Reading an antibody interface on an aminotransferase-family protein, one change at a time

Target, aminotransferase class I/classII domain-containing protein from an Acidimicrobiaceae bacterium (possibly one domain of it): MAVHGTRAYADAVERTLEVTRAGQAMIEAAPYLDLVMPATLSVLAFRREGWHQADYDVWSQKLLVDGTGLVLPTAIDGEPALRLCIVNPRTNEEDLKIIIDRLA
Starting design, an antibody Fv with its VH and VL chains: VH: QVQLQQPGAELVRPGASVKLSCKASGYDFTYYSINWFKQRPDQGLEWIGRILPKFDWDHYNQKFKDKAILTVDRSSSTAYMQLSSLTSEDSAVYYCTRDNGPYRSGRAFKYWGQGTSVTVSS VL: DVVMTQTPLSLPVSLGDQASISCRSSQTLLYSYGNSYLHWYLQKPGQSPKLLIYKVSNRASGVPDRFSGSGSGTDFTLKISRVEAEDLGVYFCSQAFNGLVTFGGGTKLEIK

A model of the two together, with the target as the first chain:
């Protein structure tokens, strides 16, 4: 019983970490994004060059309204940023690519 | 022990194409971008473009968009740059670099190949 | 497009001298969050460039503390407090605003 649950949990965590690593690589490669900190757990924190708070708010609302996803603005060291948490183990690298392309 | 291995020299004729290689070792090739640079004698370095092997996601300096094509072979951990319609202006040393995006590096390039000297002559 | 201008083009020194190399950008490199992706490289004859300083003032691993970087906005400086023979070569600055990388034209540090 516990062994089956432990393996399923470990597989889900491992997959989430793999997707996060791919997301970090995409953010590093994107010419319009800057990674704020190394990826930790399943969290990607990054900024869009040239954007202010209102830009993040409008983009995030549009992403939600058209059904692409939920990515919420946050603050890091008192400055606006985006924080993408990969909490759904079904989220894949292609899902992240779509989101990152929408930030172009 | 990250290494990027490039051939030392290529001699090509005007109007031809050449495909330069950059064999990577010592790290997981698919998760780090490879950047390419051109250096002519007595001139600075010019950034040509980059490719992220995981997704074949390439991006080019507009100056080189019609000159260079970046590809990868993930099975051999090798990046390629094809240069087309070669002229004397393309004679240069070409470097590949590994993109290293630790949070504090800000797109600084720590790992460089040895460079390939391309000579375009008739 | 960001043009990087280095001065001087050639800097003759004696061993033990202090050296100072300037790099100026055609537009401010002060991004909205205080970051400047301004880096310094040394290229010795027949070798690839080697990263010395990243993000204005951070020394890369293994770089001696006689190297220091400073500046902000459009004006940046690399200083060598006491030049040693291994420091000779061509120094380049670079910037990576919006992921587009440009380099300065280089400064040759050579023996007088």
């Amino acid at each position: 019983m516990a062994v089956h649950g432990t393996r399923a949990y470990a597989d889900a965590v491992e997959r989430t970490l793999e997707v996060t690593r791919a997301g970090q690589a995409m953010i590093e490669a994107a010419p319009y994004l800057d990674l704020v900190m190394p990826a930790t757990l399943s969290v990607l924190a990054f900024r869009r060059e040239g954007w202010h708070q209102a830009d993040y708010d409008v983009w995030s609302q549009k992403l939600l309204v058209d059904g692409t996803g939920l990515v919420l603005p946050t603050a890091i060291d008192g400055e606006p940023a985006l924080r993408l948490c990969i909490v759904n183990p079904r989220t894949n690298e292609e899902d992240l690519k779509i989101i990152i392309d929408r930030l172009a | 022990q990250v290494q990027l291995q490039q051939p030392g020299a290529e001699l090509v004729r005007p109007g031809a194409s050449v495909k330069l290689s950059c064999k990577a070792s010592g790290y997981d090739f698919t998760y780090y971008s490879i950047n390419w640079f051109k250096q002519r004698p007595d001139q600075g370095l010019e950034w040509i473009g980059r490719i992220l092997p995981k997704f074949d996601w390439d991006h080019y300096n507009q100056k080189f968009k019609d000159k260079a094509i970046l590809t990868v072979d993930r099975s051999s951990s090798t990046a390629y740059m094809q240069l087309s319609s070669l002229t004397s202006e393309d004679s240069a040393v070409y470097y590949c670099t590994r993109d290293n995006g630790p949070y504090r590096s800000g797109r600084a390039f720590k790992y460089w190949g040895q460079g390939t000297s391309v000579t375009v002559s008739s | 497009d960001v043009v990087m201008t280095q001065t001087p083009l050639s800097l003759p020194v004696s061993l033990g001298d202090q050296a100072s190399i300037s790099c100026r950008s055609s537009q401010t490199l002060l991004y909205s969050y205080g970051n400047s992706y301004l880096h310094w490289y040394l290229q010795k004859p027949g070798q690839s460039p080697k990263l010395l300083i990243y993000k204005v003032s951070n020394r890369a691993s293994g770089v001696p503390d006689r190297f220091s970087g400073s500046g902000s906005g459009t004006d940046f400086t690399l200083k060598i407090s006491r030049v040693e023979a291994e420091d000779l070569g061509v120094y380049f600055c670079s910037q990576a605003f919006n992921g587009l990388v440009t380099f300065g034209g280089g400064t040759k540090l050579e023996i007088k």

Residues are numbered sequentially along each chain shown. Every structure and every change in binding described here comes from a computer model, not from an experiment.

The site on the target combines two helical stretches with a strand and loops. The first helix, from R21 to A29, offers small alanines and M26 between charged R21 and E28. The second brings E93, E94, K97 and I100. Nearby lie the strand residues L33, D34 and R47, and the loop residues P31, V36 to P38, and E49 to W51. The surface is therefore greasy in patches, with acids and bases set around them.

In the starting design, VH covers the helices. D28 forms a salt bridge with target R21, Y31 packs on R21, A22 and A25, and W57 lies across both helices. K54 pairs with target E93, while Y103 reaches the V36 to P38 loop. VL sits toward target D34 and R47, mainly through Y33 and Y37. Each mutation below is tried on the best design so far, called the reference.

1. What happens if a charged residue beside the interface becomes greasy, with VH D58->I? D58 is in CDR-H2, next to W57, and has no steady contact with the target. Predicted binding is essentially unchanged, so the reference stays as it is. I58 finds no steady contact either. Elsewhere, VL Y33 loses a hydrogen bond to the backbone of target W51 and its packing on P80. The likely reason for the flat result is that residue 58 does little at the interface, whether charged or greasy.

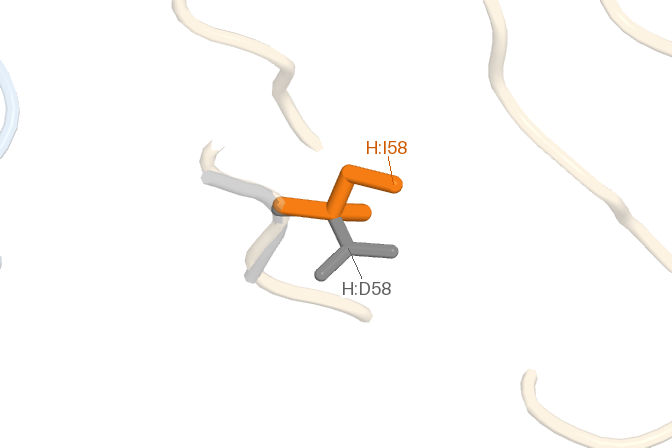
VH D58->I, with the old side chain in gray and the new one in orange; no target residue, which would be blue, is close enough to be drawn. Only one of the repeated predictions is pictured each time, with dashes for its possible hydrogen bonds; some don't hold up in repeat predictions, and the text doesn't count them.

2. Can a glycine in CDR-H3 take a larger side chain, with VH G101->L? G101 only grazes target E28. The mutation is predicted to diminish binding, and G101 is kept. The model does not settle on a position for L101, so its new contacts cannot be read. One plausible reason is that a bulky, greasy side chain has little to offer a charged neighbor such as E28.

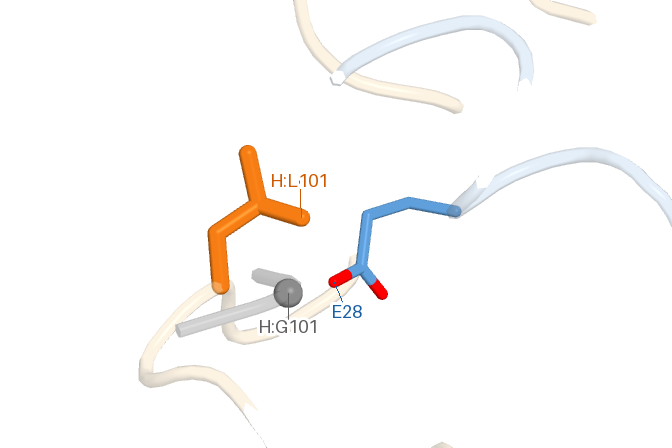
VH G101->L, shown with target E28.

3. Does the loop from V36 to P38 need an aromatic partner, or will a long basic one do, with VH Y103->R? Y103, in CDR-H3, packs on target V36, M37 and P38. The variant is predicted to bind about as well as the reference, which remains in place. R103 keeps only the packing on P38, while the neighboring P102 gains contact with target Q24. That gain may offset part of the loss, but the contacts do not fully explain the even result.

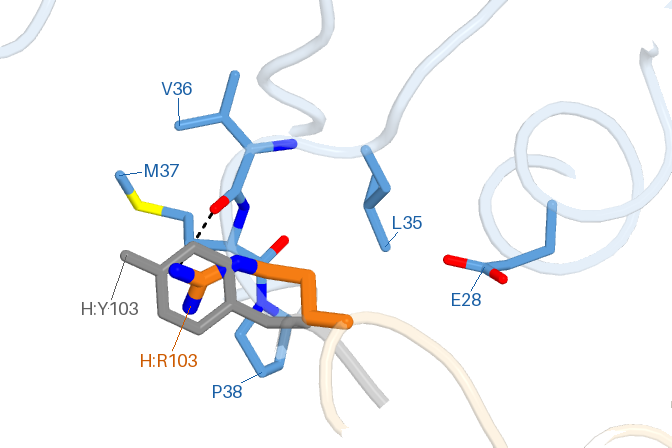
VH Y103->R, shown with target E28, L35, V36, M37 and P38.

4. What does a long, positively charged side chain do further along the same loop, with VH G106->K? G106 has no steady contact with the target. The mutation is predicted to boost binding, and K106 joins the reference. The lysine forms salt bridges with target D34 and E49, packs on D34, and makes a hydrogen bond to the backbone of L33. Nearby, R107 gains a hydrogen bond to the backbone of target A29. The gain probably comes from placing a positive charge between two acids.

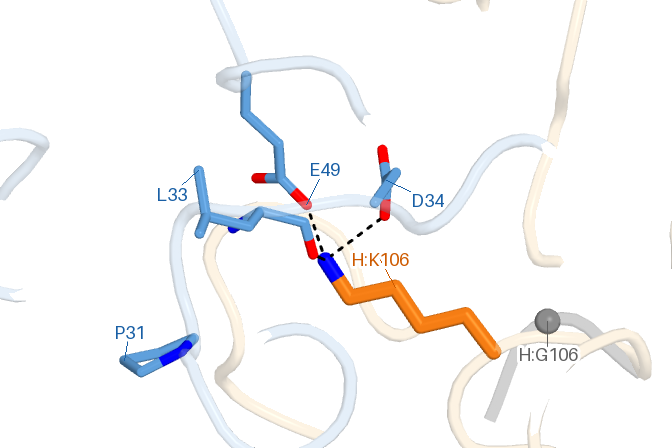
VH G106->K, shown with target P31, L33, D34 and E49.

5. Can a small polar residue replace a tyrosine in CDR-L1, with VL Y33->N? Y33 packs on target R47 and E79. The variant is predicted to bind more weakly, so Y33 stays. N33 makes a hydrogen bond to target D34, and VH P102 gains packing on E28. However, VH K106 loses its salt bridge with E49, and VH R107 loses hydrogen bonds to the backbone of E28 and A29. Asparagine is probably too small to replace the packing of the tyrosine ring.

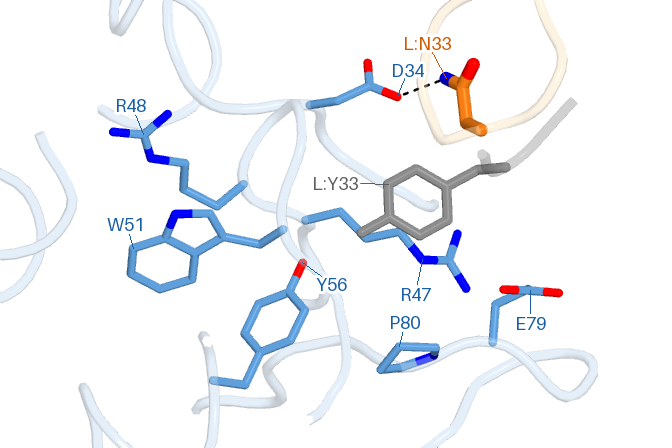
VL Y33->N, shown with target D34, R47, R48, W51, Y56, E79 and P80.

6. How much rests on a charge and a large aromatic ring in VH, with D28->N and W57->Q made together? D28, in CDR-H1, packs on target R21 and forms a salt bridge with it. W57, in CDR-H2, packs on M26, A29, A30, K97 and I100. The pair is predicted to diminish binding severely, and both original residues are kept. Neither new side chain has a position the model trusts. The pair removes both a negative charge facing R21 and a broad greasy surface, which likely explains the drop, but nothing here divides the loss between them.

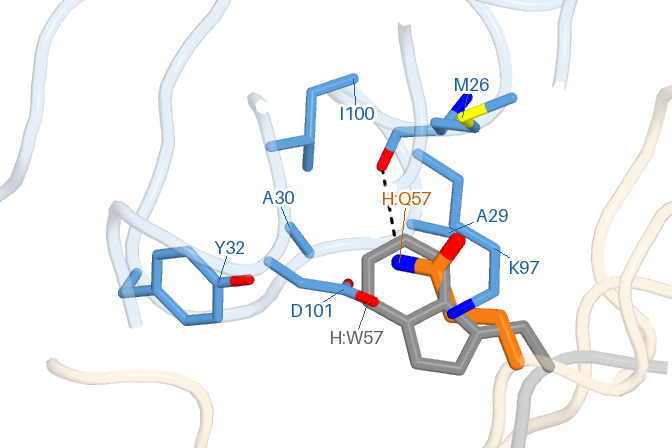
VH W57->Q, shown with target M26, A29, A30, Y32, K97, I100 and D101.

7. What if a tyrosine changes on each chain, with VH Y31->G and VL Y33->H together? VH Y31 packs on target R21 and A22, and VL Y33 on R47 and E79. Predicted binding falls sharply, and the reference keeps both tyrosines. Neither replacement is placed with confidence. Glycine has no side chain to pack with, which probably contributes, but the two effects cannot be separated.

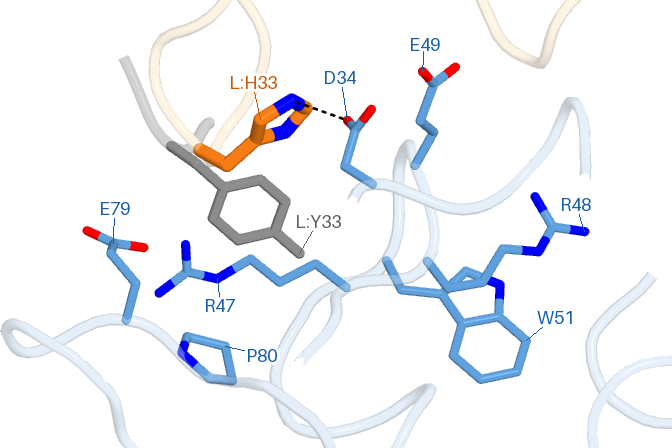
VL Y33->H, shown with target D34, R47, R48, E49, W51, E79 and P80.

8. Does VH Y31 need its hydroxyl group, or only its ring, with Y31->F? The tyrosine packs on target R21 and A22. The phenylalanine variant is predicted to bind about equally well, and the reference is unchanged. F31 packs on R21, A22 and also A25. The aromatic ring appears to do most of the work here, and the hydroxyl little.

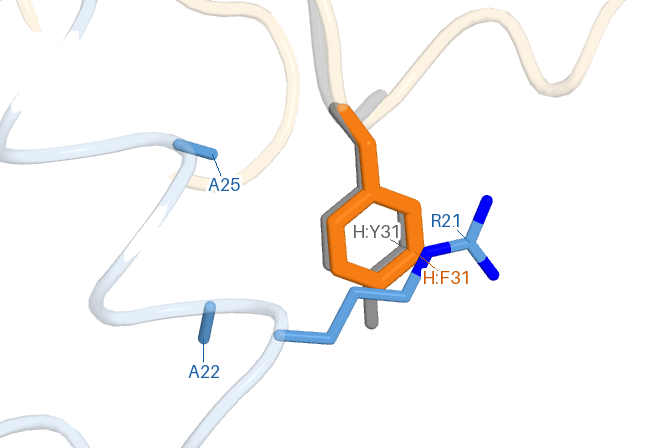
VH Y31->F, shown with target R21, A22 and A25.

9. Can asparagine serve near the target's acids, with VH D99->N and VL Y31->N together? D99, in CDR-H3, only grazes target E28, and VL Y31, in CDR-L1, has no steady contact. The pair is predicted to bind more tightly, so both asparagines enter the reference. VH N99 makes a hydrogen bond to E28, while VL N31 packs on E49 and makes a hydrogen bond to it. VH S33 also gains a hydrogen bond to E28, and VH K106 gains hydrogen bonds to the backbone of I27 and E28. In exchange, K106 loses its salt bridge with E49, and R107 its hydrogen bonds to the backbone of E28 and A29. Replacing an acid near E28 with a neutral polar residue probably eases repulsion, though the share owed to each mutation is unknown.

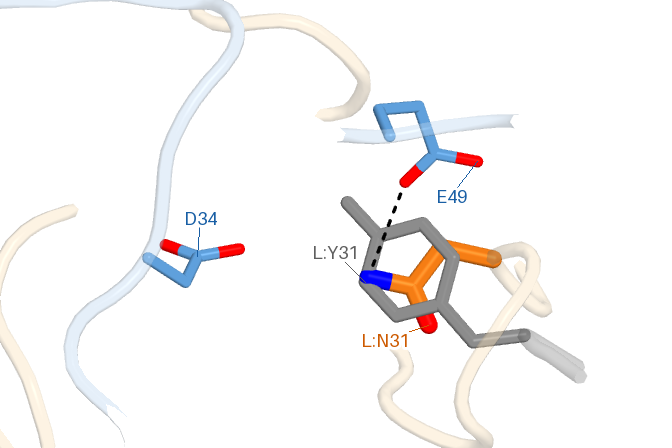
VL Y31->N, shown with target D34 and E49.

10. Should the residue facing the first helix be charged or greasy, with VH K54->L? K54, in CDR-H2, forms a salt bridge with target E93. The mutation is predicted to boost binding, and L54 is carried forward. L54 packs on A22 and M26 instead. L52 gains packing on M26, and F55 on E94 and K97. R107 loses its salt bridge with D34 and its hydrogen bonds to the backbone of P31 and L33. A greasy side chain probably suits A22 and M26 well enough to outweigh the lost charge pair.

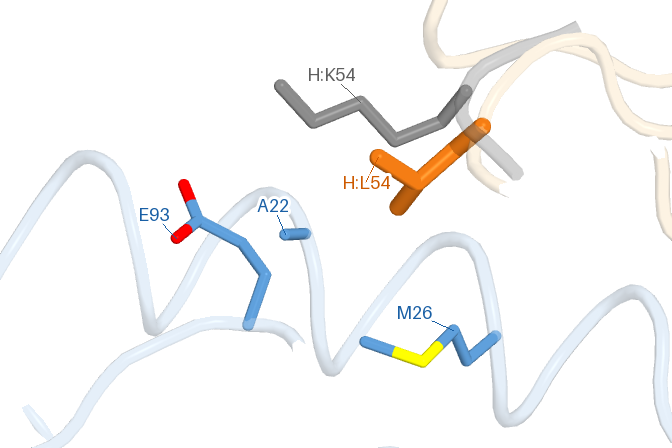
VH K54->L, shown with target A22, M26 and E93.

11. Is there room for an acid in CDR-H1, with VH Y32->F and S33->E together? Y32 has no steady contact with the target, and S33 only brushes E28 and A29. The double variant is predicted to bind more weakly, and neither mutation is kept. F32 still makes no steady contact, while E33 packs on A29. N99 loses its hydrogen bond to E28, W57 its packing on I100, and P102 its packing on Q24. Repulsion between E33 and target E28 is a likely cause, although the pair was not split.

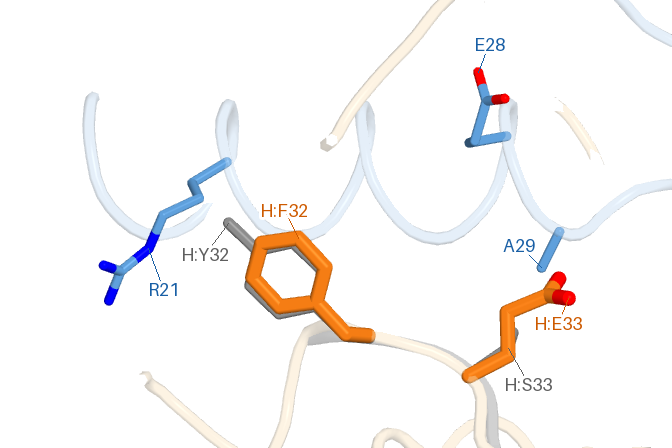
VH S33->E and Y32->F, shown with target R21, E28 and A29.

12. Can more aromatic surface help over the first helix, with VH D28->Y and L52->F together? D28 packs on target R21 and forms a salt bridge with it, and L52 packs on A25, M26 and A29. The pair is predicted to bind far more weakly, and the reference stands. Y28 has no steady contact, while F52 still packs on the same three residues as L52. R107 gains a hydrogen bond to the backbone of P31, but L54 loses A22, and W57 loses A30 and I100. Loss of the charge pair with R21 is a probable contributor, but the result belongs to the pair.

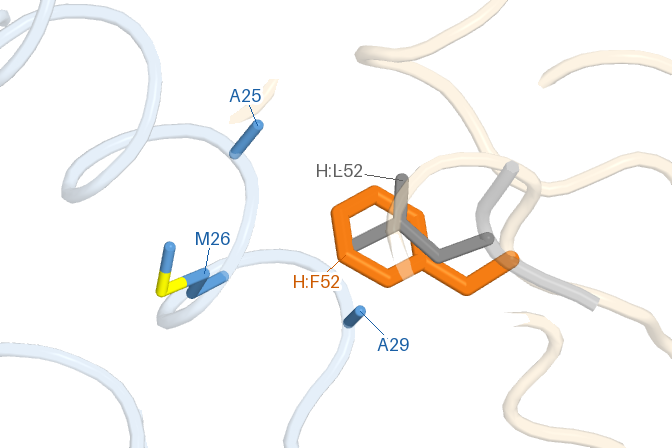
VH L52->F, shown with target A25, M26 and A29.

13. Will a smaller, more polar ring do at the second helix, with VH F55->H? F55, in CDR-H2, packs on target M26, E93, E94 and K97. The mutation is predicted to diminish binding, and F55 is retained. H55 packs only on M26 and E93. VL F97 gains packing on E49, while VH Y103 loses a hydrogen bond to the backbone of V36. Histidine is probably too polar to match phenylalanine's greasy packing.

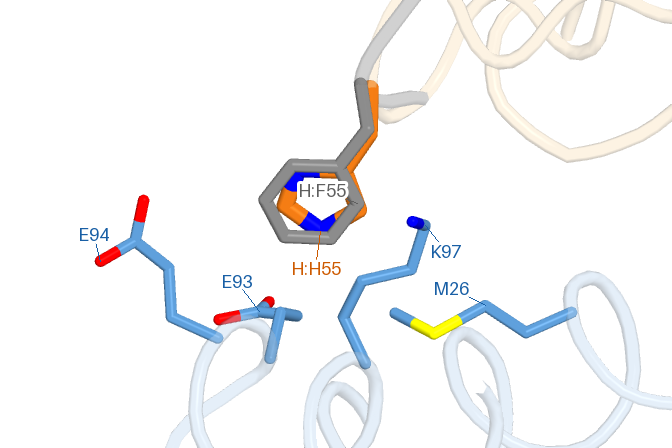
VH F55->H, shown with target M26, E93, E94 and K97.

14. Could two tyrosines add hydrogen bonds without giving up packing, with VH L54->Y and F55->Y together? L54 packs on target A22 and M26, and F55 on M26, E93, E94 and K97. The pair is predicted to bind more weakly, so neither tyrosine is adopted. Y54 packs on A22 and E93 and makes a hydrogen bond to E93. Y55 packs on M26 and K97 and makes a hydrogen bond to the backbone of E93. R107 gains a salt bridge with D34, and VL Y37 loses its packing on D34. The new polar contacts probably do not repay the greasy contact given up, such as that of L54 with M26.

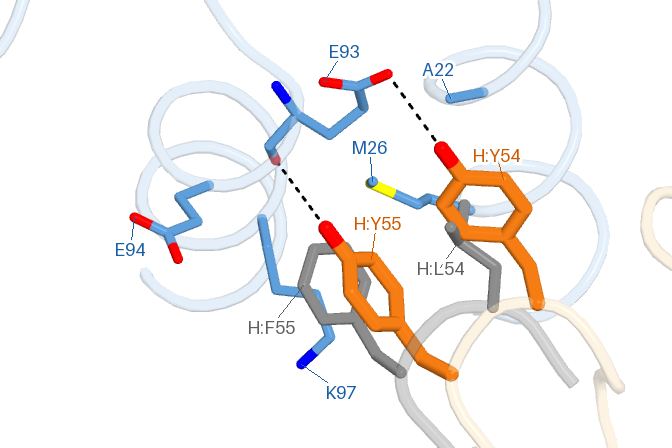
VH F55->Y and L54->Y, shown with target A22, M26, E93, E94 and K97.

15. Would a larger ring at the same place do better, with VH F55->W? F55 packs on target M26, E93, E94 and K97. Predicted binding is weaker, and the phenylalanine stays. W55 keeps M26, E93 and E94 but loses K97, while Y103 loses both its packing on V36 and its hydrogen bond to that residue's backbone. The extra bulk may fit less well here, a tentative reading.

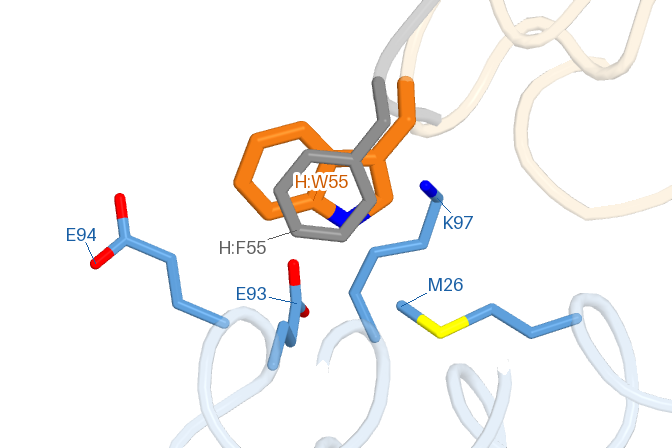
VH F55->W, shown with target M26, E93, E94 and K97.

16. What if the charge at VH position 106 is reversed, with K106->D? K106 forms a salt bridge with target D34, packs on E28, and makes hydrogen bonds to the backbone of I27, E28, A30 and L33. The mutation is predicted to diminish binding, and the lysine is kept. D106 has no steady contact. R107 gains a salt bridge with D34 and a hydrogen bond to the backbone of L33, but N99 loses its hydrogen bond to E28, and Y103 its contacts with V36. An acid beside E28 and D34 would likely be repelled where a base is attracted.

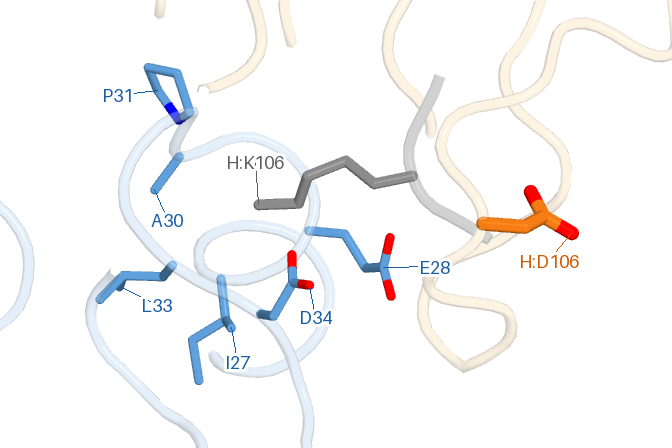
VH K106->D, shown with target I27, E28, A30, P31, L33 and D34.

17. Can a small polar residue hold the place of an aromatic ring, with VH Y31->S? Y31 packs on target R21, A22 and A25. The serine variant is predicted to bind more weakly, and Y31 remains. S31 only skims A25, and D28 loses its salt bridge with R21. R107 gains a salt bridge with D34 and a hydrogen bond to the backbone of P31. Serine is probably too small to cover this part of the helix.

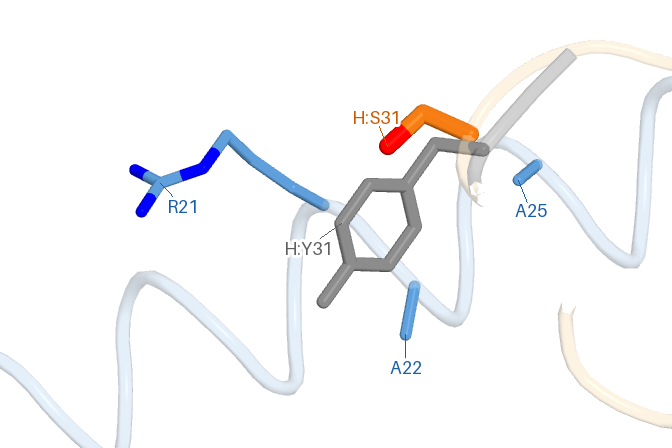
VH Y31->S, shown with target R21, A22 and A25.

18. Can a basic side chain use the acid near VL Y33, with Y33->R? The tyrosine makes a hydrogen bond to target D34 and packs on D34 and R47. The variant is predicted to bind more weakly, and Y33 stays in the reference. R33 packs on R47 but loses D34, while VH R107 gains a hydrogen bond to the backbone of P31. The new side chain places one positive charge close to another, so repulsion from R47 is a likely reason.

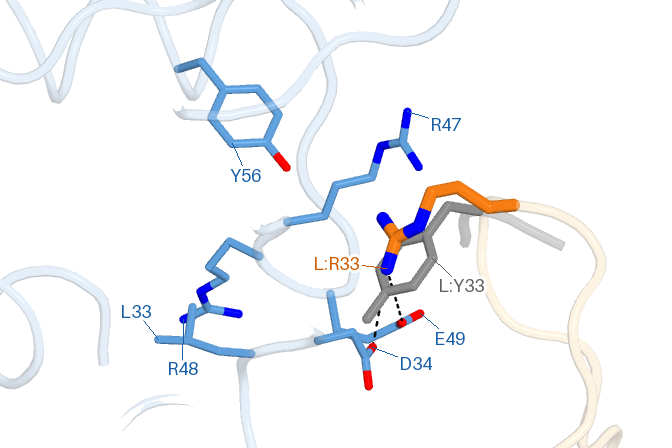
VL Y33->R, shown with target L33, D34, R47, R48, E49 and Y56.

The best design carries VH K54->L, D99->N and G106->K, with VL Y31->N. It is predicted to bind far more tightly than the starting design.

Best design, VH and VL: VH: QVQLQQPGAELVRPGASVKLSCKASGYDFTYYSINWFKQRPDQGLEWIGRILPLFDWDHYNQKFKDKAILTVDRSSSTAYMQLSSLTSEDSAVYYCTRNNGPYRSKRAFKYWGQGTSVTVSS VL: DVVMTQTPLSLPVSLGDQASISCRSSQTLLNSYGNSYLHWYLQKPGQSPKLLIYKVSNRASGVPDRFSGSGSGTDFTLKISRVEAEDLGVYFCSQAFNGLVTFGGGTKLEIK

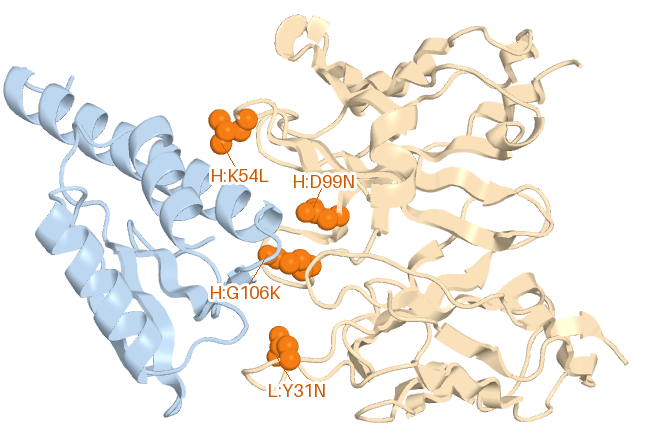
The whole final complex, with the target in pale blue, the binder in pale orange, and the side chains that differ from the start as orange spheres.

What does this target want from a binder? The predictions favor a greasy, well-fitted cover over the helices. At VH 31 they favor an aromatic ring: phenylalanine matches tyrosine, while serine is weaker. At VH 54 leucine is favored over lysine, facing A22 and M26. At VH 55 phenylalanine is favored over histidine or tryptophan, and tyrosine did not help when paired with a change at 54. VH L52 and W57 also cover this surface, but they were changed only alongside D28, so their separate worth is unproven. Both pairs that removed D28's negative charge opposite R21 did very badly, which makes keeping that charge sensible.

Around the greasy center, charge needs matching. The predictions favor a lysine at VH 106, near target E28 and D34, over glycine or aspartate. Neutral asparagines at VH 99 and VL 31 suit the neighborhood of E28 and E49, though they were tested only together. At VL 33 tyrosine is favored over asparagine or arginine, as it can meet both D34 and R47.

What the predictions advise against is extra acid near E28, extra base near R47, small side chains where a ring packs, and a bulky leucine at VH 101. VH 58 and 103 look more tolerant, though each was tested with only one replacement and in the starting design.